Side-chain recognition at the surface of a MobA-like domain

A proline stands in a surface loop of the target, offering a rigid, nonpolar ring and a backbone carbonyl. Nearby lie helices bearing histidine, leucine, threonine and alanine, with charged residues in the flanking loops. The target is an archaeal MobA-like NTP transferase domain-containing protein, and the binder is a helical miniprotein of 92 residues.

Target sequence: MPNMVQAVVLAGGASRRLGQPKALLPMLGGTTLSVIVERMVKFGIETVVVIHPDLAEATDGLPCPVVINPRPDDGRTGSLHLGLTHLTSPSTDVLVCPVDRPGWDKAVLERLLAAPGEAVVPVHDGRAGHPLLVRGQALSRLAALDADAPLREALVKRTKVEVDAPFLHVNLDRPDDLAAIPALAAWLGRGENP

Starting binder sequence: GMSRRARRRFDEALDRLRLAYFRLRLVVSNHAPKFDGKAQRDLARLGELTAAERIDEGAALVREIYEHFKRLHPDEPEIDAEFQRIFKELAA

Computed backbone of the complex, before any changes:
Amino acid sequence: MPNMVQAVVLAGGASRRLGQPKALLPMLGGTTLSVIVERMVKFGIETVVVIHPDLAEATDGLPCPVVINPRPDDGRTGSLHLGLTHLTSPSTDVLVCPVDRPGWDKAVLERLLAAPGEAVVPVHDGRAGHPLLVRGQALSRLAALDADAPLREALVKRTKVEVDAPFLHVNLDRPDDLAAIPALAAWLGRGENP
Amino acid sequence: GMSRRARRRFDEALDRLRLAYFRLRLVVSNHAPKFDGKAQRDLARLGELTAAERIDEGAALVREIYEHFKRLHPDEPEIDAEFQRIFKELAA
């Protein structure tokens, strides 16, 4: 996948409902954030992470550029804009990857990249998930949004791609969501033996 | 010595230029046949100015790129609209 796609990982949220940083939840011997980033780098995907200011020390040493969002209350669009400004090529597709939705693997990304359309999302059991792949005019519209506008306002037509990802819909937002982590982590790690 | 308030204003203006540069790269990429060699060199120069944090010069170069484009392609309302959004961002 090198040279064909870049990724922005969004870790700028305050985690108010969870009461602890979503990005730092333990997963596979690391954290939610480090698992996502290390996998993106392993897949050859140039990655930028946008973080809440409180995560600056905890994200030291990640194998990608880390950008601090000085206005974390602006929401995901403001964080996305900061990430976009650190990408190296405007002609490359962009994966938008919220840290609280880690339930995808390489096969999901391959399905997204193979699909037509300016905005592509994975679907499992009839429900759309993440990451979001954007290109062309959808990427232009995302870049033009007000920083506090919802990302979905730029996604007029989404191509939905069926994927085999049983944890696609896991959203690590509330304490009850954490019950999914052991099974999600086992699924993510299923191909990491010798 | 820049004050904390002045540093914040500078950083915000720089972020606006960075986003404008990204958007202009998309406009040029999406409409490549309408942007000649001079436009491509000016876009590369804009990247240099943005990296050097030369905000006022960067903003002026965006205007020059548009004026050059407009002289060659006076009837492009879609691209004109893209540039107007970029100018609005820079003026914020």

All structures and binding effects described here are computed, not measured. Each design makes one or two swaps in the baseline, meaning the best binder so far, and is compared with it.

Next to the starting baseline, R18V+N30Q, in the binder's first helix, is predicted to bind the target less well. Neither binder has a dependable placement on the target, so contacts cannot explain the difference. Both swaps are dropped.

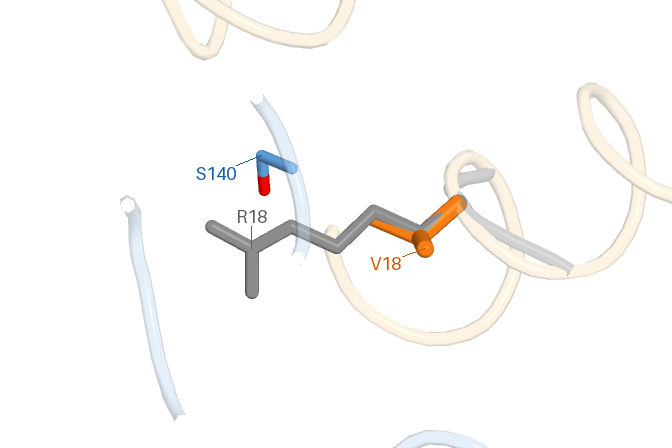
R18V near target S140, with the old binder laid onto the new pose, the old side chain in gray, the new one in orange and the target in blue. Only one of the repeated predictions is pictured each time, with dashes for its possible hydrogen bonds; some don't hold up in repeat predictions, and the text doesn't count them.

With F22Y, also in the first helix, the modelled interaction is favoured. The binder now takes up a defined position, with its tyrosine against target L84 and A143. An aromatic ring suits these nonpolar side chains, but phenylalanine has one too, so the added hydroxyl presumably helps settle the arrangement. This design becomes the baseline.

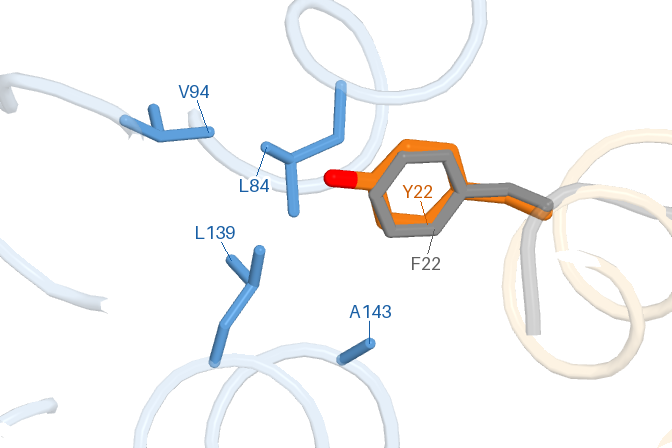
F22Y with target L84, V94, L139 and A143.

For R25S, the predicted consequence for complex formation is a loss. Binder R25, a helical turn beyond Y22, donates a hydrogen bond to the backbone of target S89, and with serine the placement becomes uncertain again. This baseline may depend on the long arginine as a tether to the loop, and R25 stays.

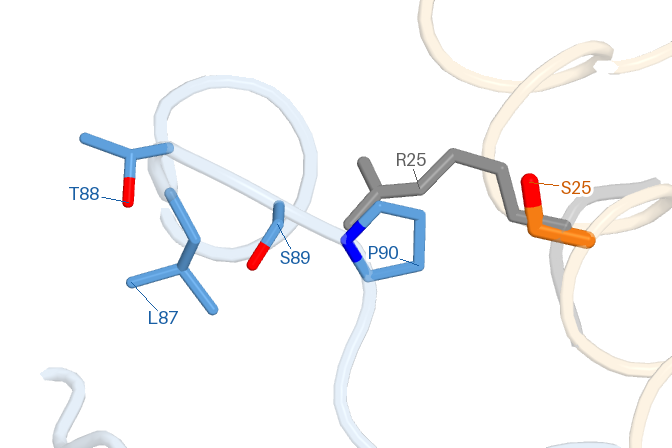
R25S beside target L87, T88, S89 and P90.

With D15F+E89K, computed engagement with the target intensifies greatly. In the first helix, D15 only grazes target R71 and L82, whereas F15 lies against target H81, L82 and T85. In the fourth, E89 has no lasting partner, whereas K89 forms a salt bridge with target D146. Binder R23 loses a hydrogen bond to the backbone of target A143. Broader packing and better charge pairing could both contribute, and this design cannot separate them. Both swaps are carried forward.

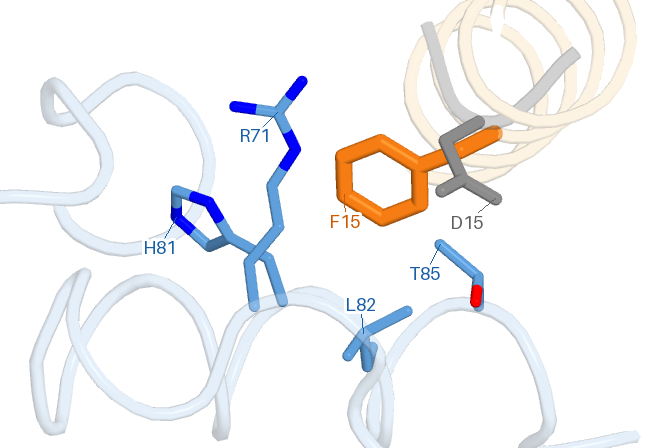
D15F with target R71, H81, L82 and T85.

Made on this new baseline, R25S is expected to bind the target much more tightly. Arginine's hydrogen bonds to the backbone of target L87 and S89 give way to serine resting on target P90, the loop proline. Binder Y21 and Y22 also reach that ring, and binder L26 meets target S91, although binder N30 loses its hydrogen bond to target S140. The same swap was unfavourable earlier. Plausibly, once F15 and K89 are present, the tether is dispensable and a small residue lets the helix sit closer to the loop. S25 is kept.

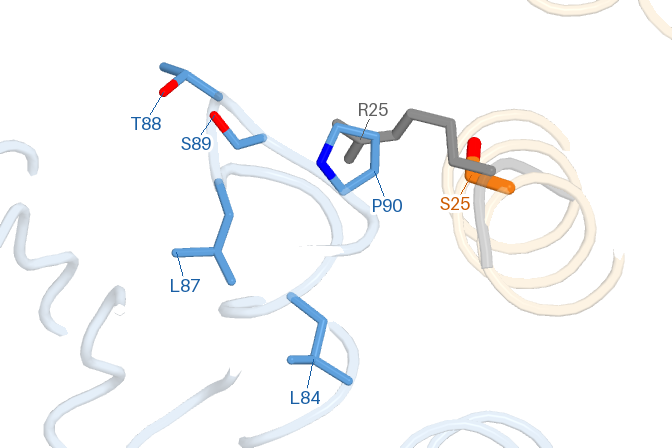
R25S with target L84, L87, S89 and P90.

The R23V swap seems to hurt predicted binding badly. Valine touches target A143 and A144, as arginine does. In the binder's fourth helix, R85 and K89 gain contact with target A144, and the salt bridge to target D146 passes from K89 to K88. These shifts do not readily explain so large a loss, though valine's branching next to the backbone may suit the first helix poorly. The baseline stands.

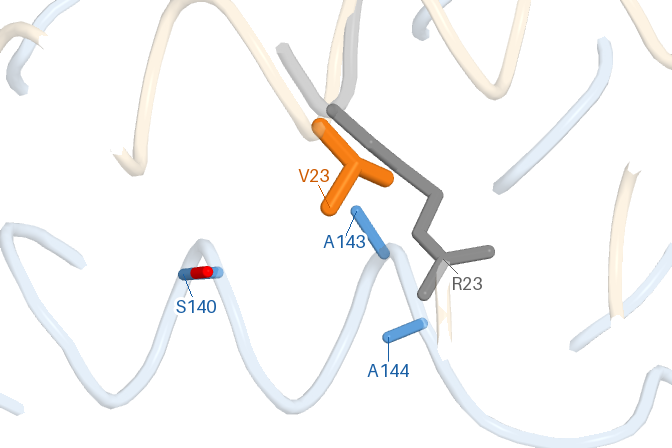
R23V with target S140, A143 and A144.

Compared with the baseline, R23P binds far worse in the prediction. Arginine's contact with target A143 and A144 gives way to a complex with no reliable geometry. Proline lacks the amide hydrogen that a helix needs and probably distorts the binder's main contact helix. It is discarded.

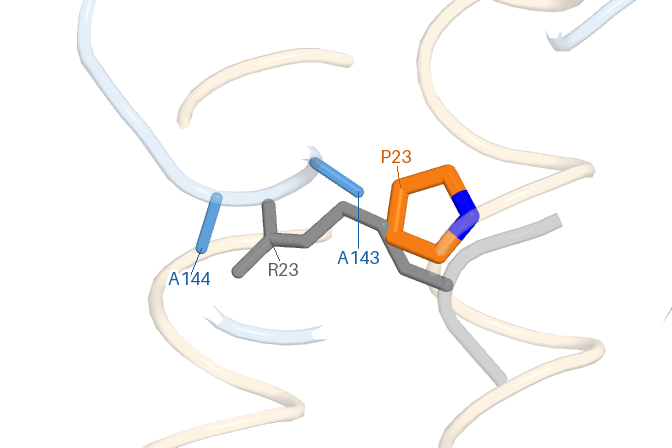
R23P beside target A143 and A144.

Under L19Q, interaction with the target is predicted to be strongly disfavoured. Binder L19, a turn from F15, shares target H81 and T85 with that ring, and the glutamine design finds no settled position. A polar amide is likely a poor substitute in this hydrophobic pair, so leucine remains.

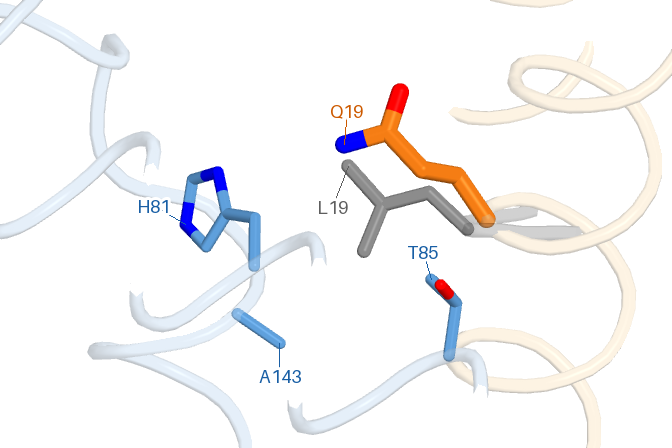
L19Q with target H81, T85 and A143.

The computed result of L26Y+R85Y is a large loss in complex formation. In the baseline, binder L26 fits among target S91, L139 and S140, while binder R85 hydrogen-bonds to the backbone of target A144. The new design cannot be placed with confidence. Tyrosine may crowd the leucine's space, or the arginine's bond may be missed, but neither swap can be blamed alone. Neither is retained.

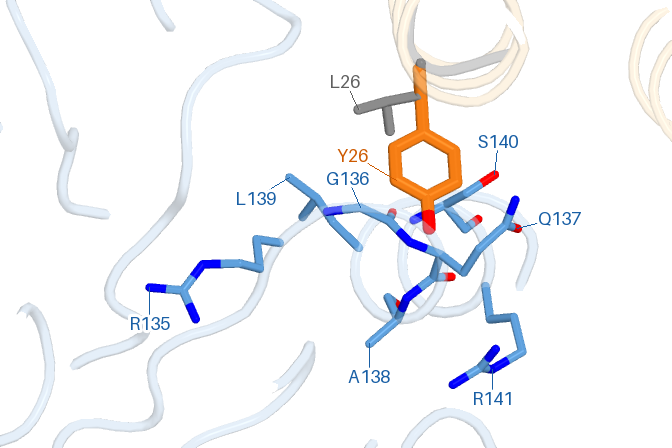
L26Y with target G136, Q137, L139 and S140.

With F15K, modelled engagement fades sharply. The phenyl ring that covers target H81, L82 and T85 is gone, and no clear binding position remains. A flexible, charged lysine probably cannot supply the broad nonpolar face that suits this patch. F15 stays.

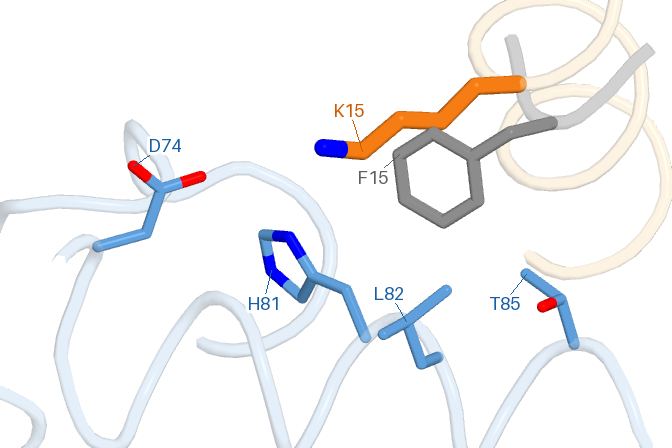
F15K with target D74, H81, L82 and T85.

Taken together, E12L+Y22I is expected to bind far less tightly than the baseline. Binder E12 forms a salt bridge with target R71, while leucine there finds no steady partner. Binder Y22 touches target L84, P90 and A143 and hydrogen-bonds to the proline's backbone, while isoleucine keeps only the packing against the proline. Either loss could matter, and both swaps are set aside.

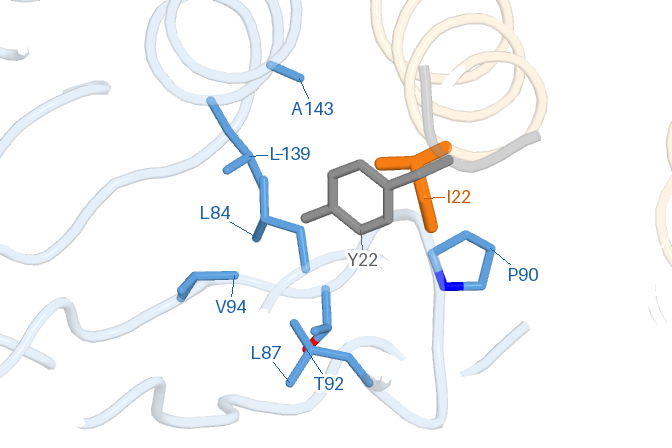
Y22I with target L84, P90, V94, L139 and A143.

The S25L swap appears to do great harm to predicted binding. Leucine still touches target P90, but binder Y21 loses that ring and binder L26 loses target S91. As with arginine once F15 and K89 are present, a bulky side chain here seems to hold its neighbours away from the loop. Serine is retained.

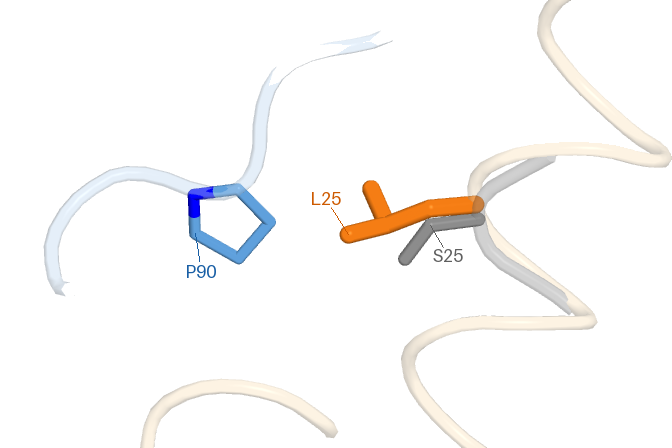
S25L beside target P90.

Next to the baseline, Y21F is predicted to bind about equally well. Either ring rests on target P90, suggesting that this hydroxyl contributes little. A hydrogen bond appears between binder H31 and target Q137 without an evident net benefit, and the baseline keeps Y21.

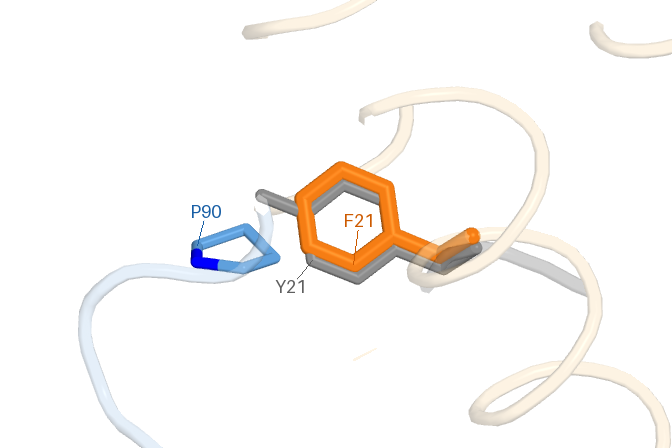
Y21F beside target P90.

With F15I, the computed interaction is heavily disfavoured. Of phenylalanine's target partners H81, L82 and T85, isoleucine reaches only L82, and farther along the helix binder L26 parts from target S91. Hydrophobicity alone is apparently insufficient without the ring's reach and flat shape. The swap is dropped.

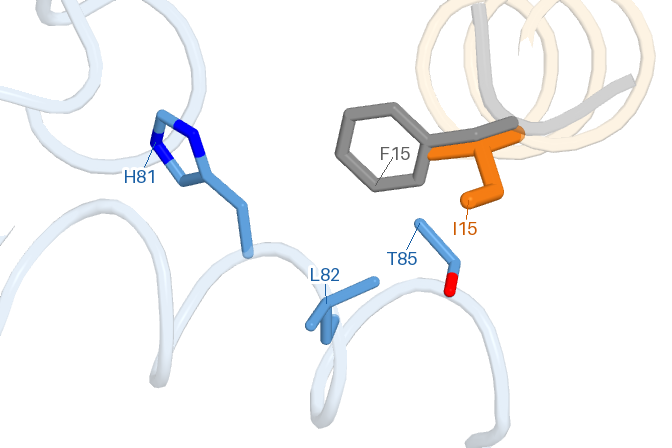
F15I with target H81, L82 and T85.

For Y22L, the predicted effect on complex formation is a loss. Leucine preserves contact with target L84, P90 and A143 but cannot hydrogen-bond to the proline's backbone, and a new bond from binder R18 to target H86 does not make up the difference. Together with the earlier advantage over phenylalanine, this suggests that tyrosine's hydroxyl matters here. Y22 stays.

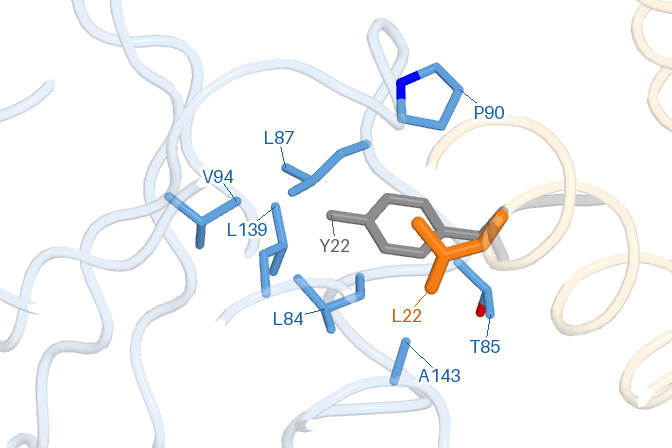
Y22L with target L84, P90, V94, L139 and A143.

With R23M, engagement is predicted to intensify. Methionine lies on target A143 and A144, as arginine does. Binder N30 regains its hydrogen bond to target S140, while binder L26 loses contact with that serine. Binder K89 trades its salt bridge with target D146 for packing on target A144 and a hydrogen bond to the backbone of target L145. Methionine may suit the alanines because it is long and uncharged and, unlike valine or proline, is comfortable in a helix. This design becomes the baseline.

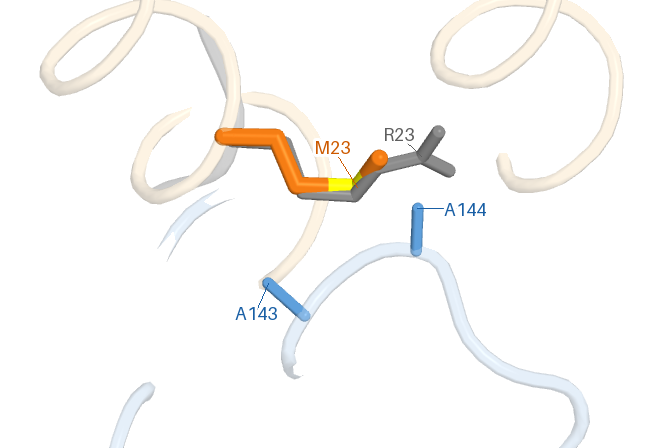
R23M beside target A143 and A144.

On its own, F15A is expected to bind much less tightly than the baseline. Alanine makes no lasting contact where the ring spans target H81, L82 and T85. Binder L26 recovers target S140, but binder N30 loses a hydrogen bond to the backbone of target G136. A methyl group is presumably too short to cover the patch, and the swap is not kept.

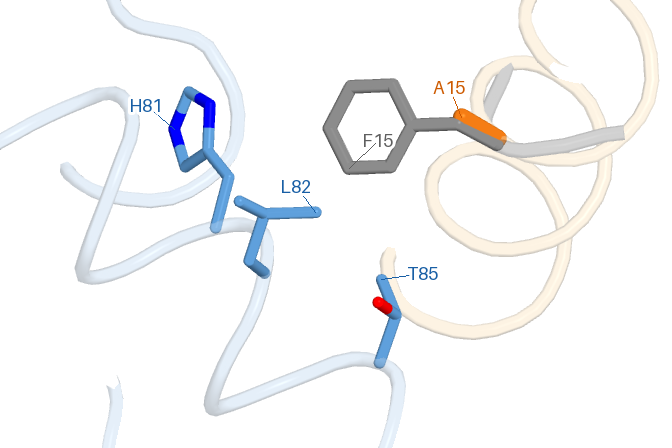
F15A with target H81, L82 and T85.

The best design overall carries D15F+F22Y+R23M+R25S+E89K. It is predicted to bind far better than the start, with a confidently modelled interface.

Final binder sequence: GMSRRARRRFDEALFRLRLAYYMLSLVVSNHAPKFDGKAQRDLARLGELTAAERIDEGAALVREIYEHFKRLHPDEPEIDAEFQRIFKKLAA

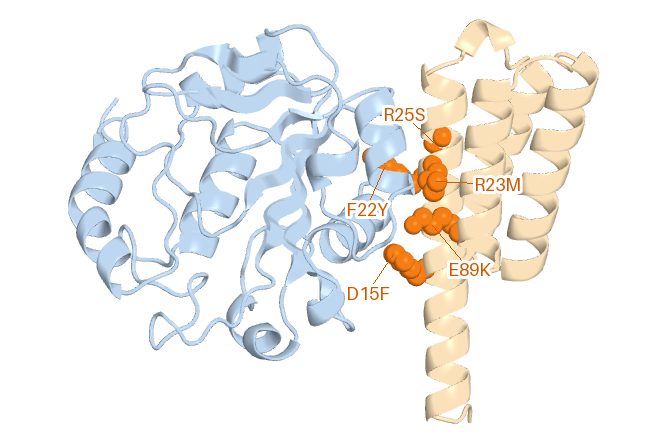
The whole final complex, with the target in pale blue, the binder in pale orange and the side chains that differ from the start as orange spheres.

The predictions favour a binder that lays one helix across the target's helical surface and proline loop. Binder position 15 calls for a broad aromatic ring over target H81, L82 and T85, supported by a nonpolar leucine at 19. Position 22 favours tyrosine among target L84, P90, L139 and A143, although its hydrogen bond to the proline's backbone is not evident in the final model. Position 23 does best with methionine over target A143 and A144. Beside target P90, binder position 21 accepts either tyrosine or phenylalanine, and 25 favours a small serine, but only once the rest of the interface is established.

Around this core, binder E12 pairs with target R71, binder L26 meets target S91 and L139, and binder N30 and H31 hydrogen-bond around target G136, Q137 and S140. The binder's R85 and K89 reach target A144 from the fourth helix. The separate worth of these outer contacts is untested. The predictions argue against small, aliphatic or charged replacements at binder position 15, a polar amide at 19, aliphatic residues at 22, valine or proline at 23, and bulk at 25 once the helix is seated against the loop.